# Tuning an antibody against a cupin domain

A glutamate juts from one strand of the target, a cupin type-2 domain-containing protein, placing a negative charge beside a patch of hydrophobic side chains. The binder facing it is an antibody Fv. Nothing here is measured in a lab: structures and outcomes alike are computed predictions.

Target sequence: MSLIDFKSVAAAQAVAWKSTIVGEVGPARIKVLRMDAQAYEAEVHDYNEGLLVLDGRMMLEVGGETIVVEAGQMYLALAGTLHAVLPGSHGTLAIIDV

Starting design: VH: QVQLLESGAELARPGASVKLSCKASGYTFTLYSIQWVRQRPGQGLEWIGAIDIKNGTTRYSQKFKGKATLTADTSSSTASMQLSSLASEDSAVYYCARWFFGMDYWGQGTSVTVSS VL: DIQMTQSPSSLSASLGGKVTITCKANQDIFGFVAWYQHKPGKGPRLLIYYAGRLASGISSRFSGSGSGRDYSFSISNLEPEDAATYYCLQSLGSIKTFGGGTKLEIK

Modelled complex:
Amino acid sequence: MSLIDFKSVAAAQAVAWKSTIVGEVGPARIKVLRMDAQAYEAEVHDYNEGLLVLDGRMMLEVGGETIVVEAGQMYLALAGTLHAVLPGSHGTLAIIDV
Amino acid sequence: QVQLLESGAELARPGASVKLSCKASGYTFTLYSIQWVRQRPGQGLEWIGAIDIKNGTTRYSQKFKGKATLTADTSSSTASMQLSSLASEDSAVYYCARWFFGMDYWGQGTSVTVSS
Amino acid sequence: DIQMTQSPSSLSASLGGKVTITCKANQDIFGFVAWYQHKPGKGPRLLIYYAGRLASGISSRFSGSGSGRDYSFSISNLEPEDAATYYCLQSLGSIKTFGGGTKLEIK
């Protein structure tokens, strides 16, 4: 219940890049997903989104730049920022948003 | 129909500055960066730099630091590049382009000629 | 800045043939290579991105492949309109670098 195993939850997901809410802290939600090497369409949100890599890496295009987010790093996608997942990602991603 | 319309040809003296403009239409200007590229006569394409329209962050090729200055005006959907201290080697065609997984839309190019 | 070595610098080929152009980076660039066609008097045109994905509206006669530091680009079933100069571009990180270009003549 209070102990959350992100990797186990992510590994149980049938579909890559589909998040599951695993907890809430105040207004914030904590989600997890497993990454695969596929590219995904660009997104933009009206809220901030913390993209925390727990293991592996995430390949990200933001503002015309390519960013490799390594395990133990977070990319904080600010509201109104277009971002897209590029090919070559793998591992476990935690998401903190509202 | 994404369009990037660049300003007209420039003729300048050595030591002068010019400001090139690139007016965007057909898409949400603040969501994409604008890239700048040049081609000198008989030479290949050279990447100059980029500006993130939303936050104003600029990046420059090492070669163009101190030569080019990139700005943007979101109210007019216009990106601009100022070239300073012009010399004959700055004579070239200058392009702007939108970035989305590559430079997917390009302006028609602006010719800059520097002569004494 | 990452260096890109493009070869050959020029080549000639016959209609209906196939050509292959290569680019080599001086470090791993994770497939972040695009290919452009440039004809005199026109702006460049994006053909391939992410090493091998076709840009919107681009013929499947164009293809790209590669990984790590080594990337290639091919045109099959050559047509007269393919006469142009072709460039690779690396886009890893915040700084982009063109290869030196390859001038293709159709004879």

Numbering is sequential along each chain. Binder residues carry VH or VL, and all others belong to the target. Each variant is built on the running best, initially the starting design, and replaces it only if predicted to bind better.

## 1. VL F32Y and VL G93K

Q: In CDR-L1, VL Phe32 rests against Met59, Thr66 and Leu86. In CDR-L3, VL Gly93 forms a backbone-to-backbone hydrogen bond with Thr66. Does the variant gain or lose predicted affinity?

A: It loses a great deal, and no reliable pose emerges. The added hydroxyl or the lysine may crowd Thr66, but their effects cannot be separated.

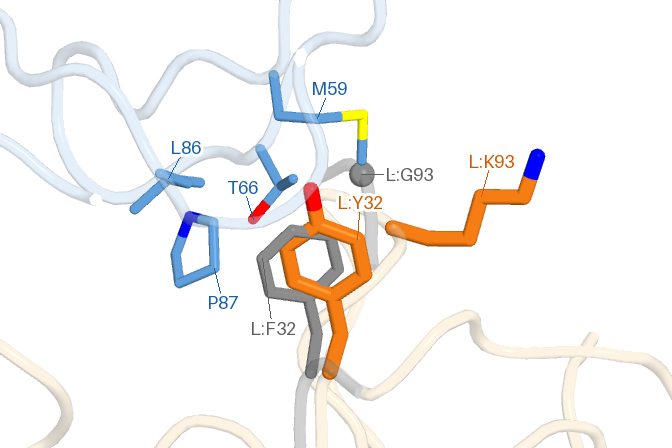
VL F32Y and VL G93K overlaid on the earlier pose near Met59, Thr66, Leu86 and Pro87, with old side chains gray, new ones orange and target residues blue. Throughout, dashed lines are the polar contacts of just the one model drawn; some don't hold up in repeat predictions, and the text doesn't count them.

## 2. VH K54R

Q: VH Lys54, in CDR-H2, lies against Gly80. What happens to predicted binding with arginine there?

A: It likely goes down, and the pose becomes uncertain. The charge is retained, so the broader guanidinium group may fit this target loop poorly.

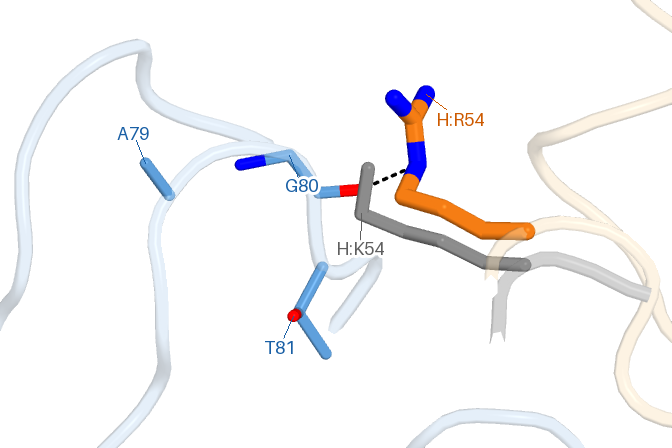
VH K54R beside Ala79, Gly80 and Thr81.

## 3. VH R59G and VL G93S

Q: VH Arg59, in CDR-H2, forms a salt bridge with Glu65, while VL Gly93 bonds to Thr66's backbone. Is predicted binding lost?

A: Yes, it declines sharply, with no dependable pose. Glycine cannot supply the salt bridge, a plausible cost, though the serine may contribute.

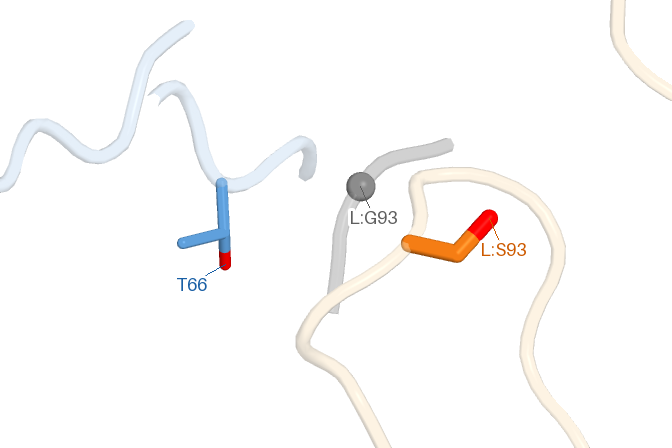
VL G93S overlaid on the earlier pose beside Thr66.

## 4. VH F101Y and VL L92Y

Q: VH Phe101, in CDR-H3, contacts Glu61, Ala84 and Leu86, and its backbone hydrogen-bonds to Glu61. VL Leu92, in CDR-L3, only grazes Thr66. Is the variant predicted to be stronger, weaker or unchanged?

A: Much weaker, without a trustworthy pose. Both side chains grow, and either might overfill its space.

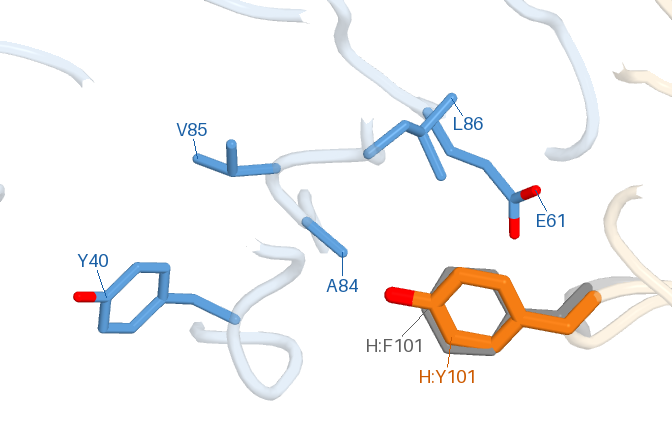
VH F101Y overlaid on the earlier pose among Tyr40, Glu61, Ala84, Val85 and Leu86.

## 5. VH F101M and VL G93K

Q: These replace the ring against Glu61, Ala84 and Leu86 and the glycine paired with Thr66. Is the predicted effect affinity-enhancing, affinity-reducing or neutral?

A: Strongly affinity-reducing, and the placement is unresolved. Flexible methionine may substitute poorly for a flat ring, but VL G93K, shared with variant 1, could be responsible.

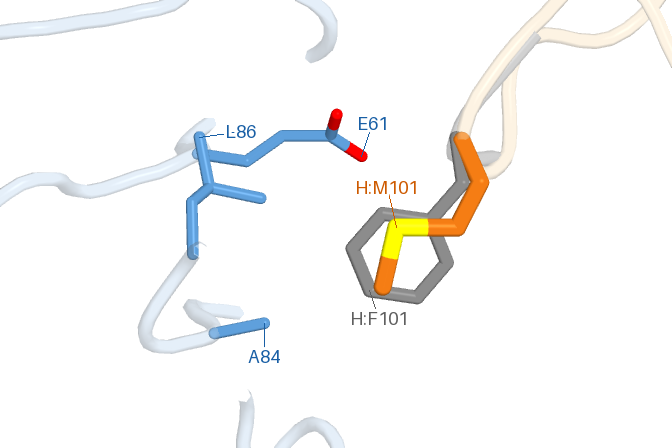
VH F101M overlaid on the earlier pose near Glu61, Ala84 and Leu86.

## 6. VL F32H

Q: VL Phe32 covers Met59, Thr66 and Leu86. Does histidine strengthen predicted binding?

A: No, it gets far weaker, and no pose is convincing. This lone substitution suggests that a polar ring suits the largely hydrophobic patch badly.

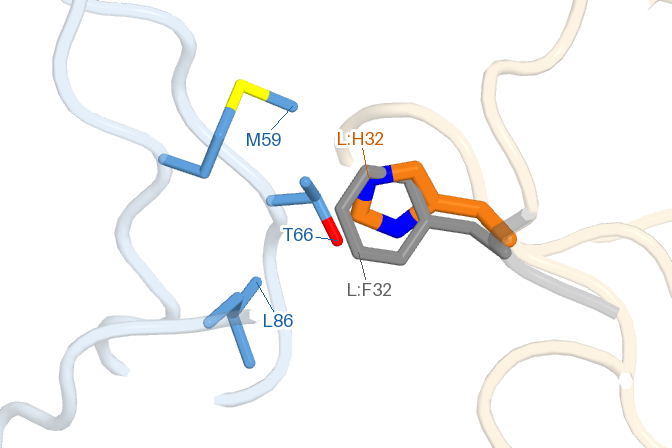
VL F32H overlaid on the earlier pose near Met59, Thr66 and Leu86.

## 7. VH L31R and VH Y32H

Q: VH Leu31 and VH Tyr32, in CDR-H1, both lean on Leu82. Does the variant gain or lose predicted affinity?

A: It loses heavily, and its position is uncertain. Together, the more polar replacements probably make a poorer partner for Leu82.

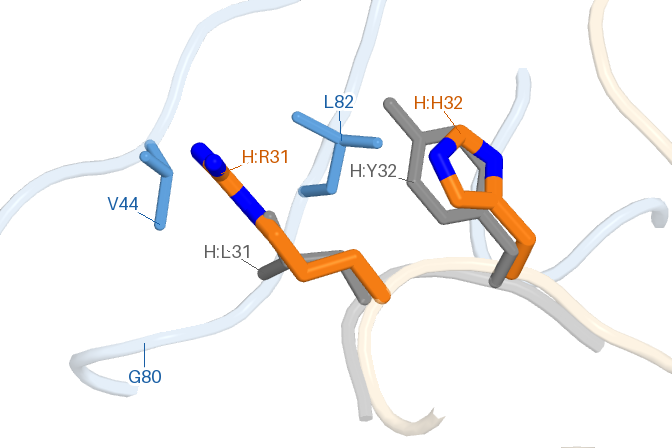
VH L31R and VH Y32H near Val44, Gly80 and Leu82.

## 8. VH K54Y

Q: Tyrosine replaces the lysine lying against Gly80. What happens to predicted binding?

A: It likely drops steeply, with no reliable pose. Since arginine also falls short, this loop may prefer lysine's slender chain and compact amino tip.

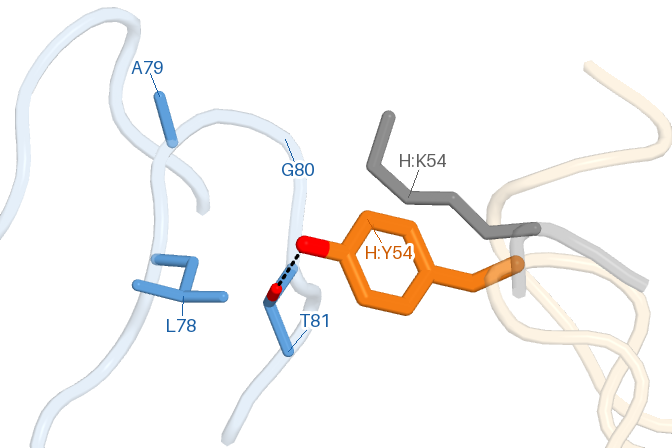
VH K54Y beside Leu78, Ala79, Gly80 and Thr81.

## 9. VH R59T and VL S94N

Q: VH Arg59 and VL Ser94, in CDR-L3, both touch Glu65, the arginine through a salt bridge. Is predicted binding lost?

A: Yes, it declines greatly, leaving the pose in doubt. As in variant 3, the positive charge facing Glu65 disappears, a likely cause that neither variant isolates.

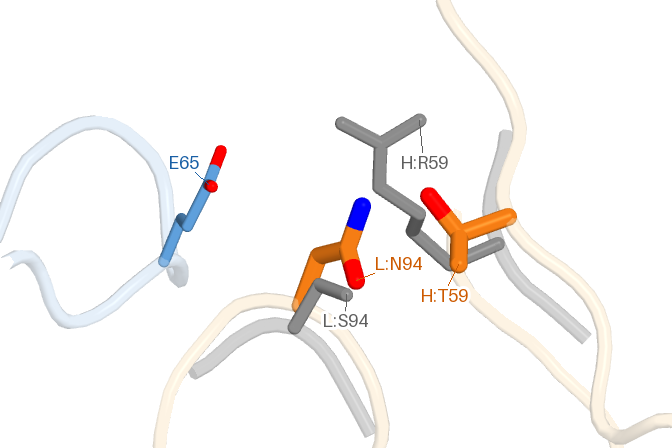
VL S94N and VH R59T around Glu65.

## 10. VL S91T and VL K96T

Q: In CDR-L3, VL Ser91 has a backbone hydrogen bond to Thr66, and VL Lys96 bonds to Gly64's backbone. Is the variant predicted to be stronger, weaker or unchanged?

A: Far weaker, with no credible pose. Threonine probably cannot match lysine's reach to Gly64, and branching at VL 91 could also disturb the loop.

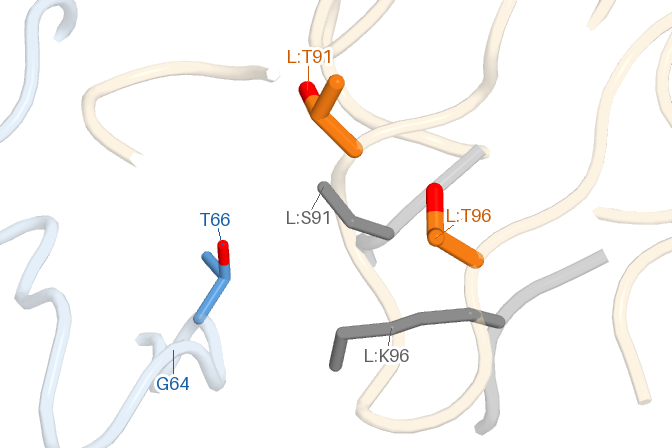
VL S91T and VL K96T near Gly64 and Thr66.

## 11. VL F32I and VL G93Q

Q: These replace the ring on Met59, Thr66 and Leu86 and the glycine bonded to Thr66. Is the predicted effect affinity-enhancing, affinity-reducing or neutral?

A: Strongly affinity-reducing, and the pose is unresolved. Isoleucine stays hydrophobic and is not tested alone, so the glutamine may account for the loss.

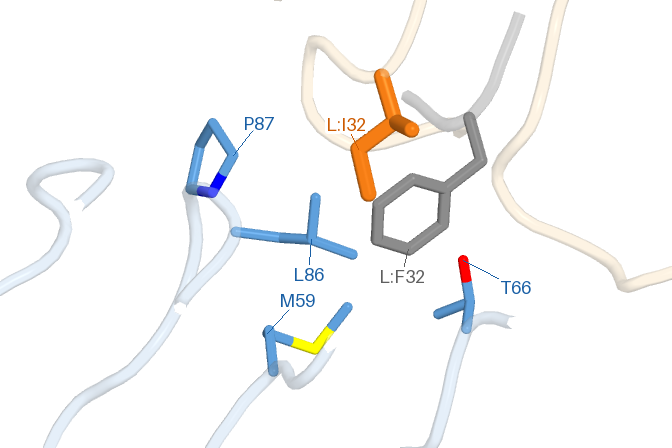
VL F32I near Met59, Thr66, Leu86 and Pro87.

## 12. VL G93L

Q: VL Gly93 meets Thr66 backbone to backbone. Does leucine strengthen predicted binding?

A: No, it gets weaker, with no dependable pose. Every variant replacing this glycine fares worse, suggesting that the loop needs its backbone freedom or lacks room for a side chain.

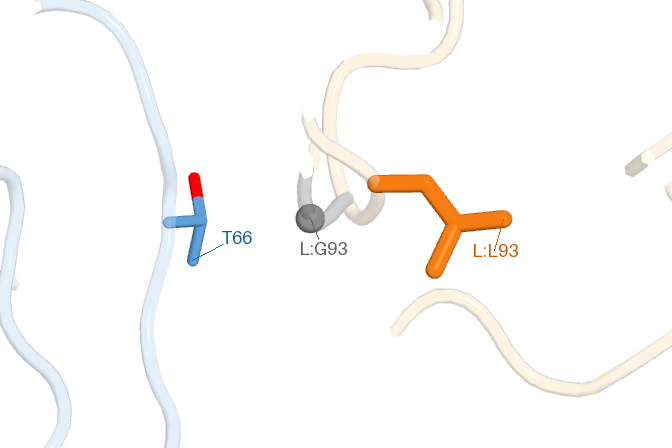
VL G93L overlaid on the earlier pose beside Thr66.

## 13. VH F101H and VL L92F

Q: VH Phe101 contacts Glu61, Ala84 and Leu86, while VL Leu92 just brushes Thr66. Does the variant gain or lose predicted affinity?

A: It gains, and both substitutions enter the running best. VH His101 keeps the backbone hydrogen bond to Glu61 and adds a side-chain one, giving up the hydrophobic packing. VL Phe92 reaches Val68. A compact donor beside an acid and a nonpolar ring on a valine are both plausible benefits, so neither gets sole credit.

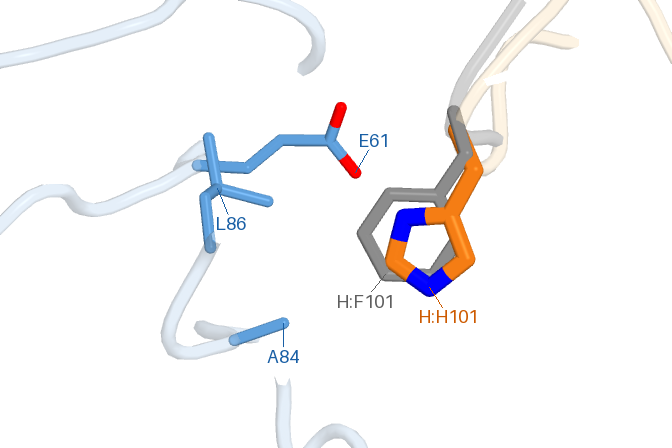
VH F101H near Glu61, Ala84 and Leu86.

## 14. VH L31W and VH W99R

Q: VH Leu31 touches Leu82. VH Trp99, in CDR-H3, hydrogen-bonds to Glu61 and lies against Gly64. What happens to predicted binding?

A: It likely plunges, and no pose is convincing. Arginine could complement Glu61 but may not replace the indole's flat packing, and tryptophan at VH 31 may be too bulky.

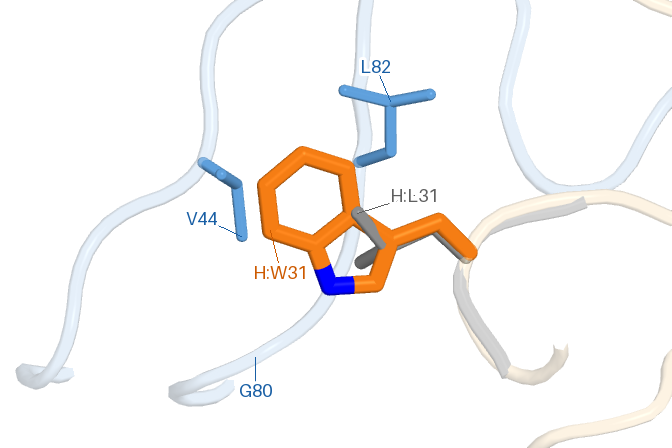
VH L31W overlaid on the earlier pose near Val44, Gly80 and Leu82.

## 15. VL F32V

Q: VL Phe32 spans Met59, Thr66 and Leu86. Is predicted binding lost with valine?

A: No, it is gained, and valine joins the running best. VL Val32 contacts only Leu86. Elsewhere, VH Ser33 meets Gly63, and VH Lys54 hydrogen-bonds to the backbones of Ala79 and Gly80. VH His101 loses both bonds to Glu61, and VL Gly93 loses its bond to Thr66.

A small nonpolar side chain may let the antibody settle differently. The earlier isoleucine is no direct comparison, since it comes with VL G93Q and lacks variant 13's substitutions.

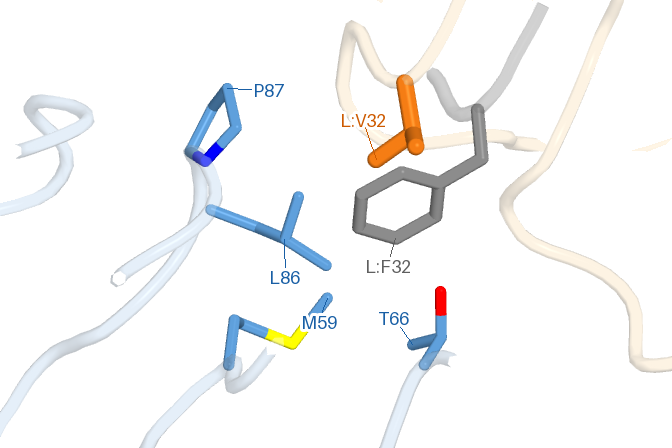
VL F32V near Met59, Thr66, Leu86 and Pro87.

## 16. VH Y32W

Q: VH Tyr32 rests on Leu82. With tryptophan, is the variant predicted to be stronger, weaker or unchanged?

A: Much weaker. VH Trp32 still touches Leu82 and VH His101 gains packing against Ala42, but VL Tyr50, in CDR-L2, loses a hydrogen bond to Glu61. The larger ring may shift the interface, though these contacts hardly explain so large a drop.

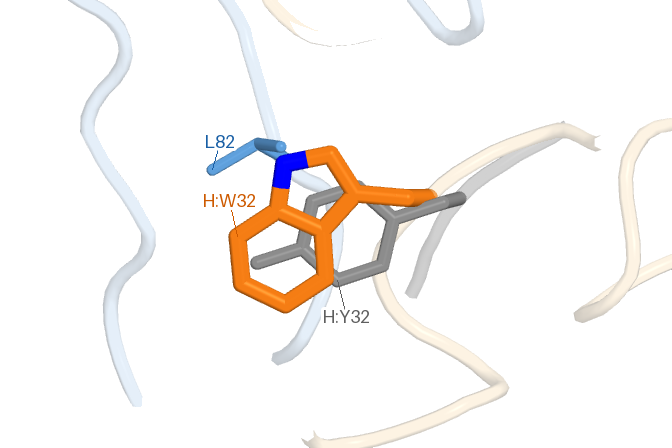
VH Y32W beside Leu82.

## The resulting design

The overall best is variant 15, carrying VH F101H, VL L92F and VL F32V. It is predicted to bind far better than the starting design, with moderate confidence in the modelled interface.

Final design: VH: QVQLLESGAELARPGASVKLSCKASGYTFTLYSIQWVRQRPGQGLEWIGAIDIKNGTTRYSQKFKGKATLTADTSSSTASMQLSSLASEDSAVYYCARWFHGMDYWGQGTSVTVSS VL: DIQMTQSPSSLSASLGGKVTITCKANQDIFGVVAWYQHKPGKGPRLLIYYAGRLASGISSRFSGSGSGRDYSFSISNLEPEDAATYYCLQSFGSIKTFGGGTKLEIK

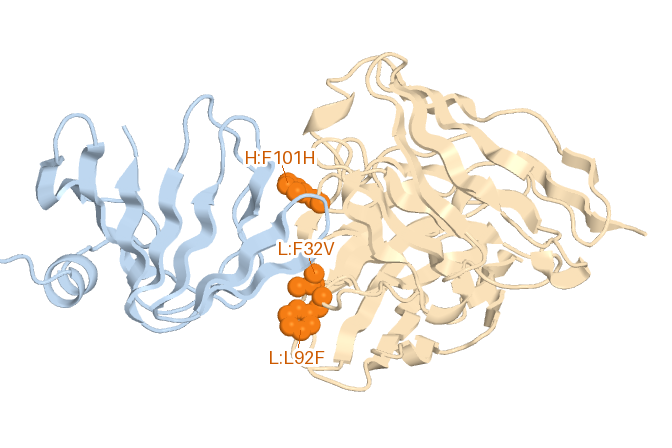
The whole final complex, with the target pale blue, the binder pale orange and side chains that differ from the start as orange spheres.

## What this target wants

The predictions favor polar partners along the stretch from Glu61 to Thr66. VH Trp99 and VL Tyr50 hydrogen-bond to Glu61, and VH Arg59 supplies a positive charge for Glu65. VH Ser33 and VL Lys96 bond to the backbones of Gly63 and Gly64, while the backbones of VL Ser91 and VL Phe92 engage Thr66. Nearby loops offer backbone partners too: Ala79 and Gly80 for VH Lys54, Ala42 for VH His101, and Ala39 for VL Arg53.

The hydrophobic patches appear to want carefully sized side chains. VH Tyr32 and VH Phe100 cover Leu82, VL Phe30 and VL Phe92 cover Met59, and the small VL Val32 joins VL Tyr50 on Leu86.

The predictions disfavor histidine at VL 32, tryptophan at VH 32, arginine or tyrosine at VH 54, and leucine at VL 93, where glycine is the safest choice. On weaker evidence from paired substitutions, they also argue against replacing VH Leu31, VH Arg59, VH Trp99 or VL Lys96.